# Substitutions in a nanobody designed against a DUF1330 domain-containing protein

Target, a DUF1330 domain-containing protein from Pseudomonadota: MPRGYVIATIQITDASRYDKYRALASEAIAAHRGRVLVRGGHNEVMEGSAPGRTVVIEFDSLEQARRFYSSLEYTKARAAREGAADLNWFVVQGIDD

Starting nanobody (VHH): QVQLVESGGGLVQAGGSLRLSCAASGFTIDSSFVAWYRQAPGKQRELVAAIDEPSSTHYADFVKGRFTISRGNAKNTVYLQMNSLSVEDTAVYYCATDRKTPSGRLENYWGQGTQVTVSS

Predicted starting complex, target first:
């Protein structure tokens, strides 16, 4: 089965509320066996414009990534970050192994 | 034995209102995270509204101010007041909560659902 990925680009607008989100998101990721590959690491612009922060999380499948987004655990995290960041957040299917 | 039971669904004309109830037993709901979800036939379950401590609320974009989530003190109940209903709101509505056990595991609890049908 191809893996599934959550990819997000994030501009934080309220640091303290975003910190609450981060803690809740970590619990949700663990509960759904997500594997964090990138979480706000240093980035460098090679062409175009850079996002603020980049997050990449790997799941066993696209369906699991989708279930993570709609899960109770991540919904609690999403509610905590409302109004604290501008972001793009999407799921993408990986290549076949 | 933790349980959630939804009630208050039914048939209503477009533009009408309903109040859904999510009654909890086996735990105190008044400080718990509670969310309402809905699922129409052939569609994925989607978030409608959520409430957490102290009175933090969150609504899906499609709600557009029409619904209100709230807690009922003495009745161990969370409510969803739904106003200005449209045919697009027809679905089974579920309430759900998560609870952290003393060992740190998250446990999810879902009600059986209540049908809301909005006629044109």
């Amino acid at each position: 089965m191809p893996r599934g990925y959550v990819i997000a680009t994030i501009q934080i607008t309220d640091a303290s509320r975003y910190d609450k989100y981060r803690a809740l998101a970590s619990e949700a990721i663990a509960a759904h066996r997500g594997r964090v590959l990138v979480r706000g690491g240093h980035n460098e612009v090679m062409e175009g414009s850079a996002p603020g922060r980049t997050v990449v999380i790997e799941f066993d499948s696209l369906e699991q990534a989708r279930r993570f987004y709609s899960s109770l655990e991540y919904t609690k995290a999403r509610a905590a970050r409302e109004g604290a960041a501008d972001l793009n957040w999407f799921v993408v299917q990986g290549i076949d192994d | 034995q933790v349980q959630l039971v939804e009630s208050g669904g039914g048939l209503v004309q477009a533009g009408g209102s309903l109040r859904l109830s999510c009654a909890a037993s086996g735990f105190t709901i008044d400080s718990s995270f509670v969310a309402w979800y809905r699922q129409a036939p052939g569609k994925q379950r989607e978030l409608v509204a959520a409430i957490d401590e102290p009175s933090s609320t969150h609504y899906a974009d499609f709600v557009k101010g029409r619904f209100t989530i709230s807690r009922g003190n003495a009745k161990n109940t969370v409510y969803l007041q739904m106003n200005s209903l449209s045919v697009e709101d027809t679905a089974v509505y579920y309430c759900a909560t998560d609870r952290k056990t003393p060992s740190g595991r998250l446990e999810n609890y879902w009600g059986q659902g209540t049908q809301v049908t909005v006629s044109s």

The site is mostly helical and centres on target Leu72, Thr75 and Lys76, all of which meet binder Phe33. Binder Asp98 and Lys100 form salt bridges with target Lys76 and Glu27, respectively. Numbering is sequential along each chain and follows no antibody scheme. All structures and outcomes are model predictions, untested by experiment. Each mutant is compared with the baseline, the best design up to that point.

(1) If the binder is given asparagine in place of Leu106 in CDR3, it is expected to bind about as well as before. Leucine grazes target Glu27 and Glu73, and asparagine grazes only Glu27, so there seems to be little contact to lose. Leu106 stays.

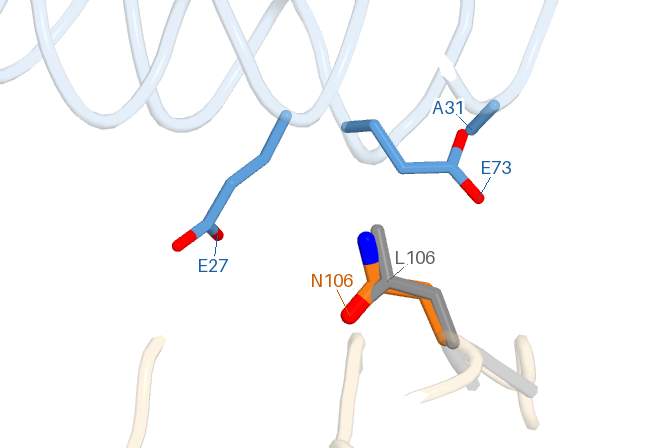
Asparagine (orange) in place of binder Leu106 (gray), with target Glu27, Ala31 and Glu73 in blue. Here and below, any dashes link polar atoms that lie close in one sampled model; the text goes by what most predictions agree on, which may be fewer bonds.

(2) The mutant with tryptophan in place of Leu106 shows a predicted loss in affinity. Leucine's light contacts with target Glu27 and Glu73 give way to no reliably modelled arrangement. The indole may be too bulky here, although no contacts are available to confirm this. The baseline stands.

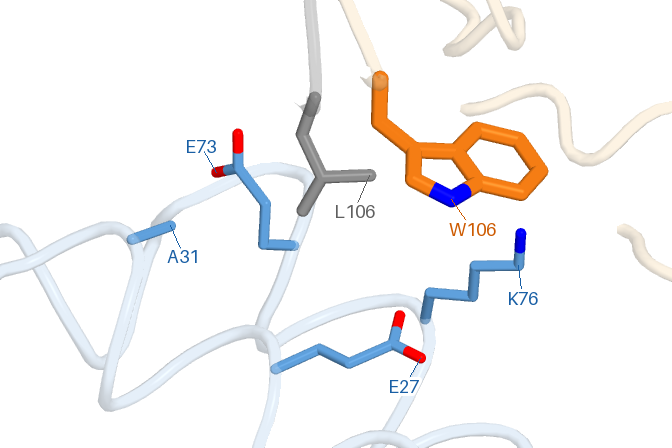
Tryptophan in place of binder Leu106, with target Glu27, Ala31, Glu73 and Lys76.

(3) Judged against the baseline, asparagine in place of Thr57 in CDR2 confers no appreciable change in predicted binding. Threonine has no consistent target contact, and asparagine only just reaches target Glu82. Exchanging small polar residues at the periphery appears to matter little, and Thr57 is retained.

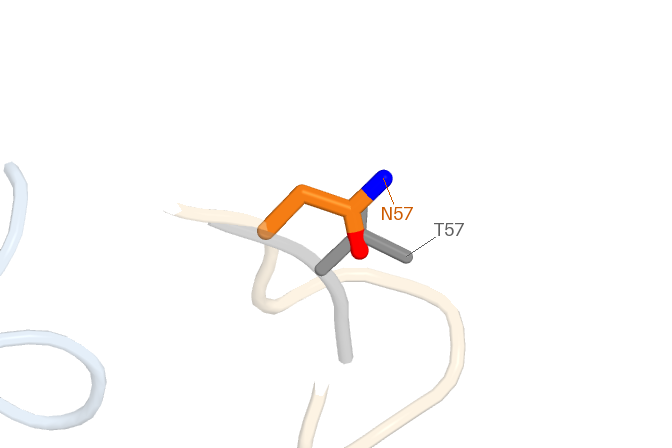
Asparagine in place of binder Thr57, with no target residue close enough to draw.

(4) Relative to the baseline, methionine in place of Asp52 in CDR2 raises computed affinity. Aspartate only brushes target Lys76, whereas methionine rests against Lys76, Ala79 and Ala80. Two alanine methyl groups and the hydrocarbon stem of a lysine plausibly suit an uncharged side chain better than a carboxylate, which is costly to remove from water. This mutant becomes the baseline.

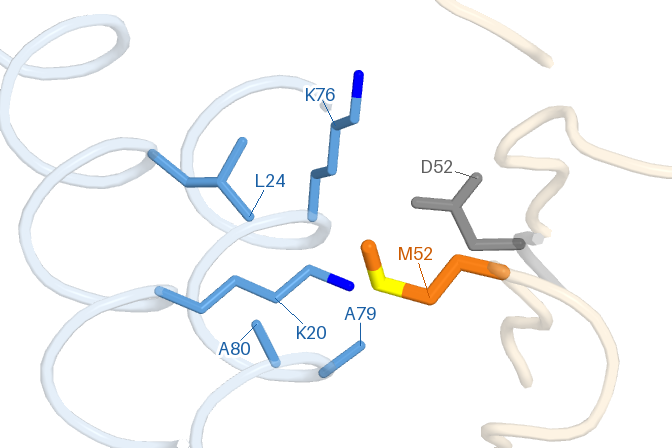
Methionine in place of binder Asp52, with target Lys20, Leu24, Lys76, Ala79 and Ala80.

(5) In the mutant with threonine in place of Leu106, the modelled interaction is preserved. Leucine now lies against target Glu73, while threonine makes no lasting contact, and the salt bridge from binder Lys100 to target Glu27 also disappears. Neither contact seems essential. The substitution is not kept.

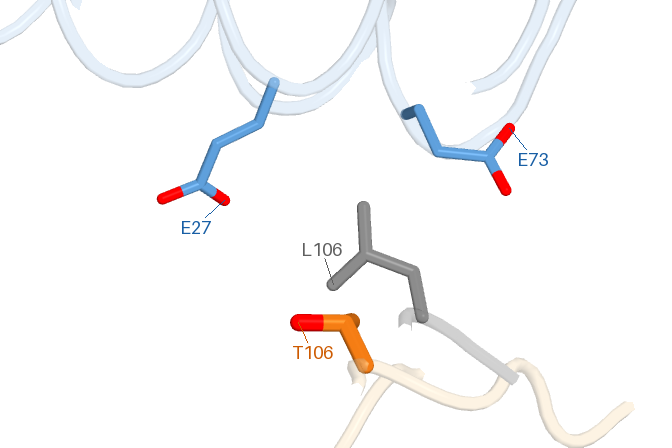
Threonine in place of binder Leu106, with target Glu27 and Glu73.

(6) Given threonine in place of Met52, the binder is expected to bind much as the baseline does. Methionine's packing against target Lys76, Ala79 and Ala80 shrinks to light contact with the first two, and binder Leu106 no longer packs against target Glu73. The earlier gain may therefore owe more to removing aspartate than to methionine's reach. Met52 stays.

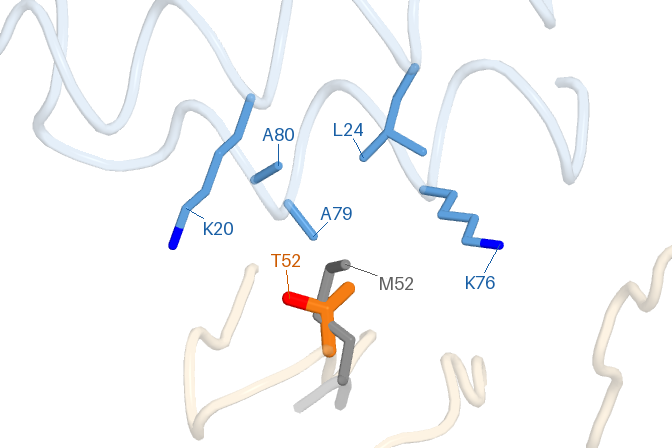
Threonine in place of binder Met52, with target Lys20, Leu24, Lys76, Ala79 and Ala80.

(7) The mutant with aspartate in place of Phe33 in CDR1 shows a loss in predicted affinity. Aspartate still meets target Leu72 and forms a salt bridge with Lys76, but lacks the ring's contact with Thr75. Binder Tyr37 loses its hydrogen bond to the target Ser70 backbone, and binder Met52 and Ala96 lose their packing against target Ala80 and Leu72, respectively. A new charge pair apparently cannot replace a broad nonpolar face, and Phe33 is retained.

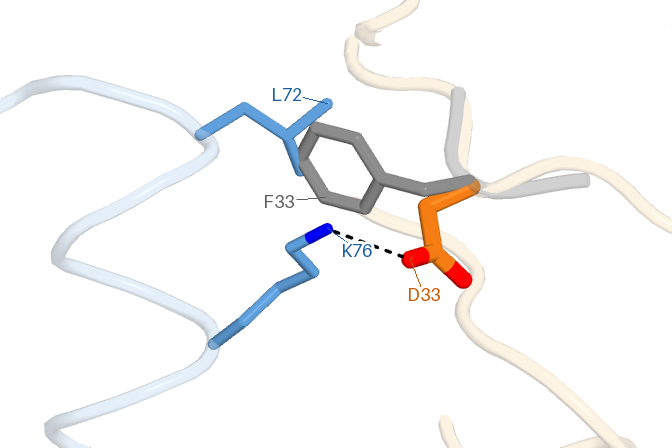
Aspartate in place of binder Phe33, with the old binder laid onto the new pose beside target Leu72 and Lys76.

(8) Judged against the baseline, threonine in place of Ala35 in CDR1 confers greatly diminished predicted binding. Alanine lies just within reach of target Leu72, and the mutant cannot be placed with confidence. A branched side chain may not fit so close to the centre of the interface. Ala35 stays.

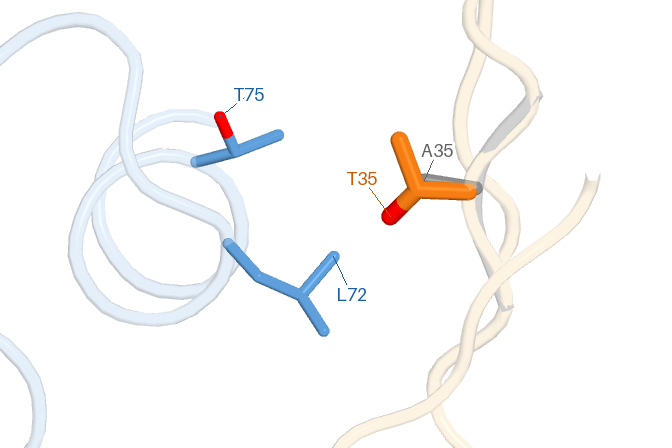
Threonine in place of binder Ala35, with the mutant laid onto the earlier design's pose beside target Leu72 and Thr75.

(9) Relative to the baseline, leucine in place of His58 in CDR2 raises predicted affinity. Histidine contacts target Ala79 and hydrogen-bonds to Glu82, whereas leucine settles against target Arg78. Nonpolar packing along the arginine stem may be worth more than a hydrogen bond for which water competes. Leu58 is carried forward with Met52.

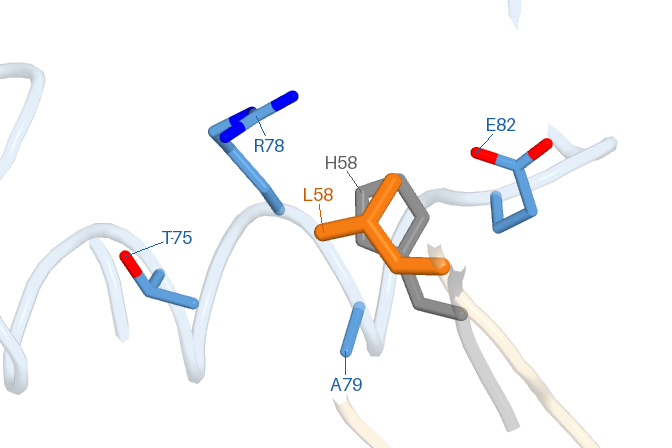
Leucine in place of binder His58, with target Thr75, Arg78, Ala79 and Glu82.

(10) In the mutant with tryptophan in place of Ala35, the modelled interaction is severely weakened. Alanine's marginal contact with target Leu72 again gives way to an uncertain binding geometry. Since a modest polar residue and a large aromatic one both fare badly, lack of room is the likeliest explanation. The baseline is unchanged.

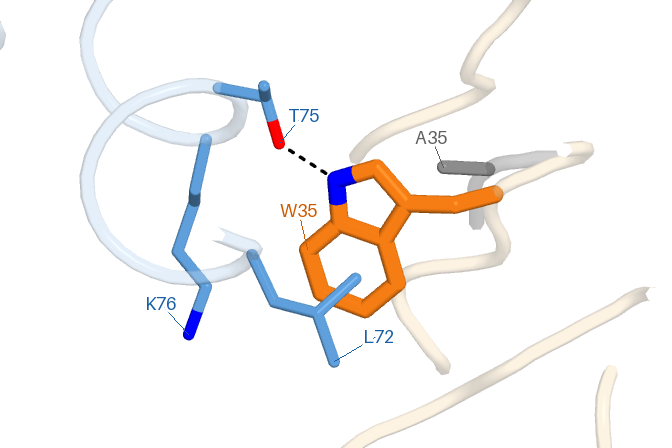
Tryptophan in place of binder Ala35, with target Leu72, Thr75 and Lys76.

(11) If the binder is given proline in place of Thr57, it is expected to bind better. Both residues only skim target Glu82, but their neighbours shift. Binder Ser55 gains a hydrogen bond to the target Ala80 backbone, and binder Leu58 gains contact with target Ala79. Binder Ser56 loses its hydrogen bond to the Ala79 backbone, and binder Lys100 its salt bridge with target Glu27. Proline restricts the backbone and may hold CDR2 in a favorable shape. Pro57 joins the baseline.

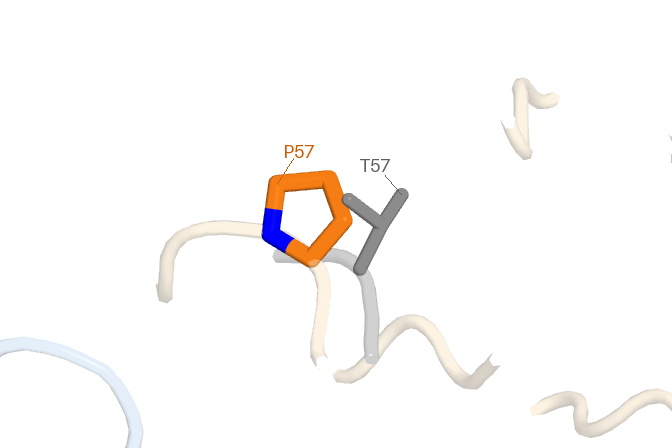
Proline in place of binder Thr57, with no target residue close enough to draw.

(12) The mutant with histidine in place of Ser56 in CDR2 shows a computed gain in affinity. Serine lightly touches target Arg17, Ala79 and Glu82, and histidine only the last two. Binder Met52 trades target Ala79 for Leu24, while binder Asp98 gains packing against target Leu72 but nears the like charge of Glu73. These mixed changes do not clearly explain the gain. His56 is carried forward.

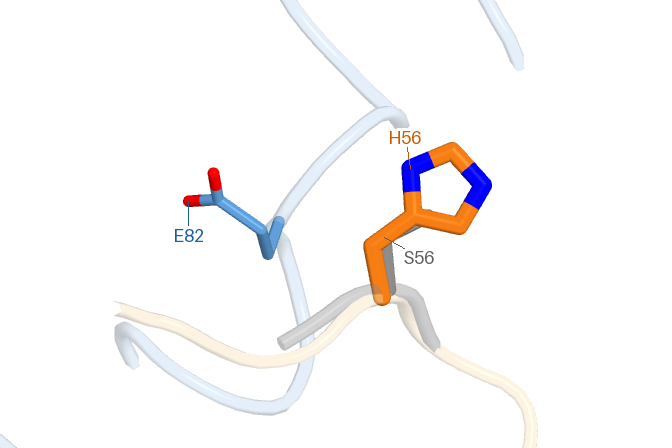
Histidine in place of binder Ser56, with target Glu82.

(13) Judged against the baseline, histidine in place of Phe33 confers far weaker predicted binding. Histidine keeps the contacts with target Leu72, Thr75 and Lys76 but not Ala79. Binder Ser55 loses its hold on target Ala80, and binder Asp98 its backbone hydrogen bond to target Lys76, although binder Tyr37 gains hydrogen bonds to the target backbone at Ser70 and Leu72. As with aspartate, a smaller, more polar residue seems poorly matched to this patch. Phe33 stays.

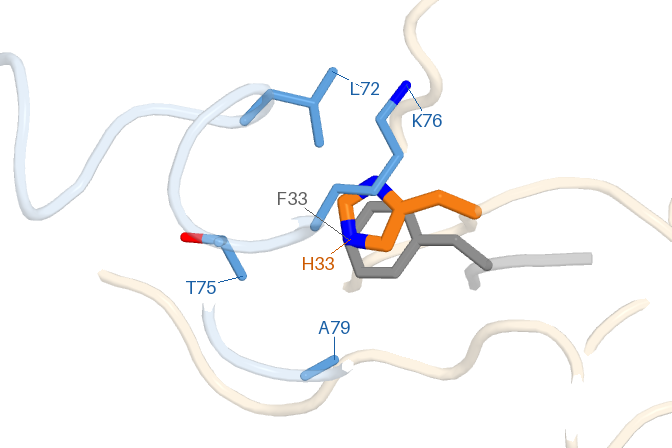
Histidine in place of binder Phe33, with target Leu72, Thr75, Lys76 and Ala79.

(14) Leucine in place of Met52 keeps computed affinity near the baseline. Methionine lies against target Leu24 and Lys76, whereas leucine meets Ala80, and binder Asp98 loses its salt bridge with target Lys76. The position appears to accept different ways of covering this surface. Met52 is retained.

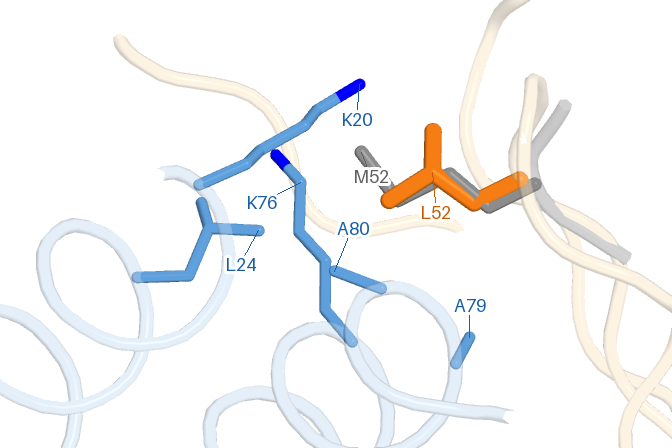
Leucine in place of binder Met52, with target Lys20, Leu24, Lys76, Ala79 and Ala80.

(15) In the mutant with arginine in place of Pro57, the modelled interaction is weakened. Despite its complementary charge, arginine merely grazes target Glu82, as proline does. Binder Ser55 loses its hydrogen bond and packing with target Ala80, and binder Phe33 loses target Ala79. New contacts from binder Tyr37, Met52 and His56 to target Ser70, Ala79 and Arg17, respectively, apparently do not compensate. This fits a loop-shaping role for Pro57, which stays.

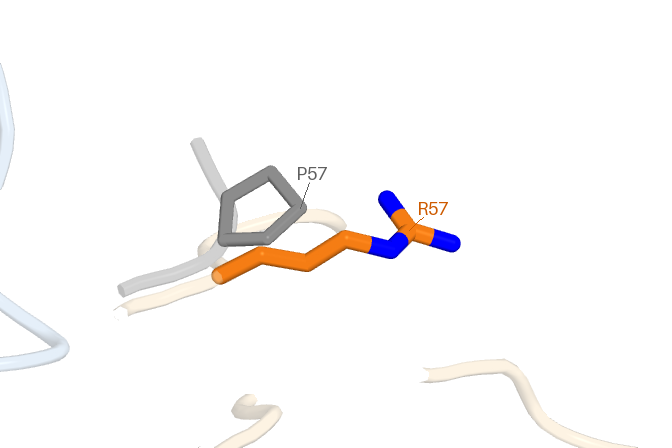
Arginine in place of binder Pro57, with no target residue close enough to draw.

(16) Given phenylalanine in place of Met52, the binder is expected to bind about equally well. The ring keeps methionine's contacts with target Leu24 and Lys76 and adds Lys20, Ala79 and Ala80. The wider coverage brings no evident benefit, again suggesting that size matters little at this position. The baseline stands.

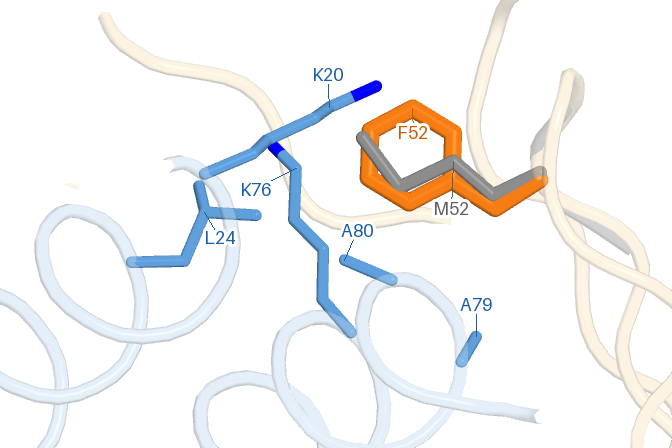
Phenylalanine in place of binder Met52, with target Lys20, Leu24, Lys76, Ala79 and Ala80.

The best design overall is mutant 12, which carries methionine in place of Asp52, histidine in place of Ser56, proline in place of Thr57 and leucine in place of His58, all in CDR2. It is predicted to bind far better than the starting nanobody, and its interface is modelled with confidence.

Final sequence: QVQLVESGGGLVQAGGSLRLSCAASGFTIDSSFVAWYRQAPGKQRELVAAIMEPSHPLYADFVKGRFTISRGNAKNTVYLQMNSLSVEDTAVYYCATDRKTPSGRLENYWGQGTQVTVSS

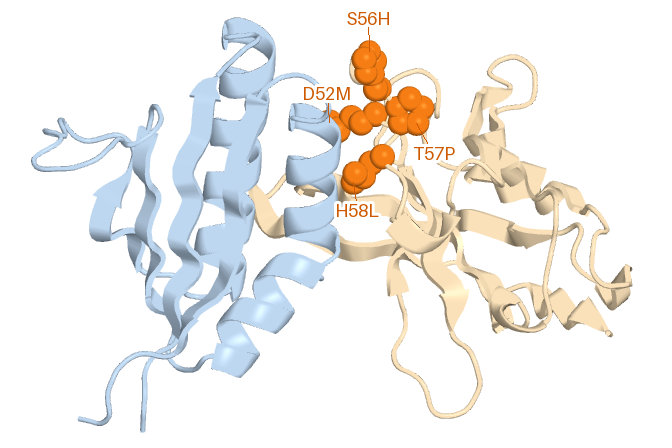
The final complex, with the target in pale blue, the binder in pale orange and the side chains that differ from the start as orange spheres.

The predictions favor a closely fitted, largely nonpolar centre around target Leu72, Thr75 and Lys76. Binder Phe33 covers all three and Ala79, with the small Ala35 close by. In the final model, binder Tyr37, Ala96, Asp98, Asn108 and Trp110 also surround target Leu72, and binder Leu47 meets target Thr75. Polar links join binder Tyr37, Asp98, Lys100 and Asn108 to target Thr75, Lys76, Glu27 and Glu73, respectively. These supporting residues are not varied, and either salt bridge can disappear without a predicted penalty.

Along target Arg78 to Glu82, the predictions favor a CDR2 with nonpolar leucine at 58, histidine over serine at 56, and proline at 57, which may position binder Ser55 against target Ala80. Binder position 52 prefers an uncharged side chain to aspartate, with threonine, leucine and phenylalanine each comparable to methionine. Binder position 106 accepts leucine, asparagine or threonine. The choices predicted to weaken binding, and so best avoided, are aspartate or histidine at 33, larger residues such as threonine or tryptophan at 35, aspartate at 52, arginine in place of proline at 57, and tryptophan at 106.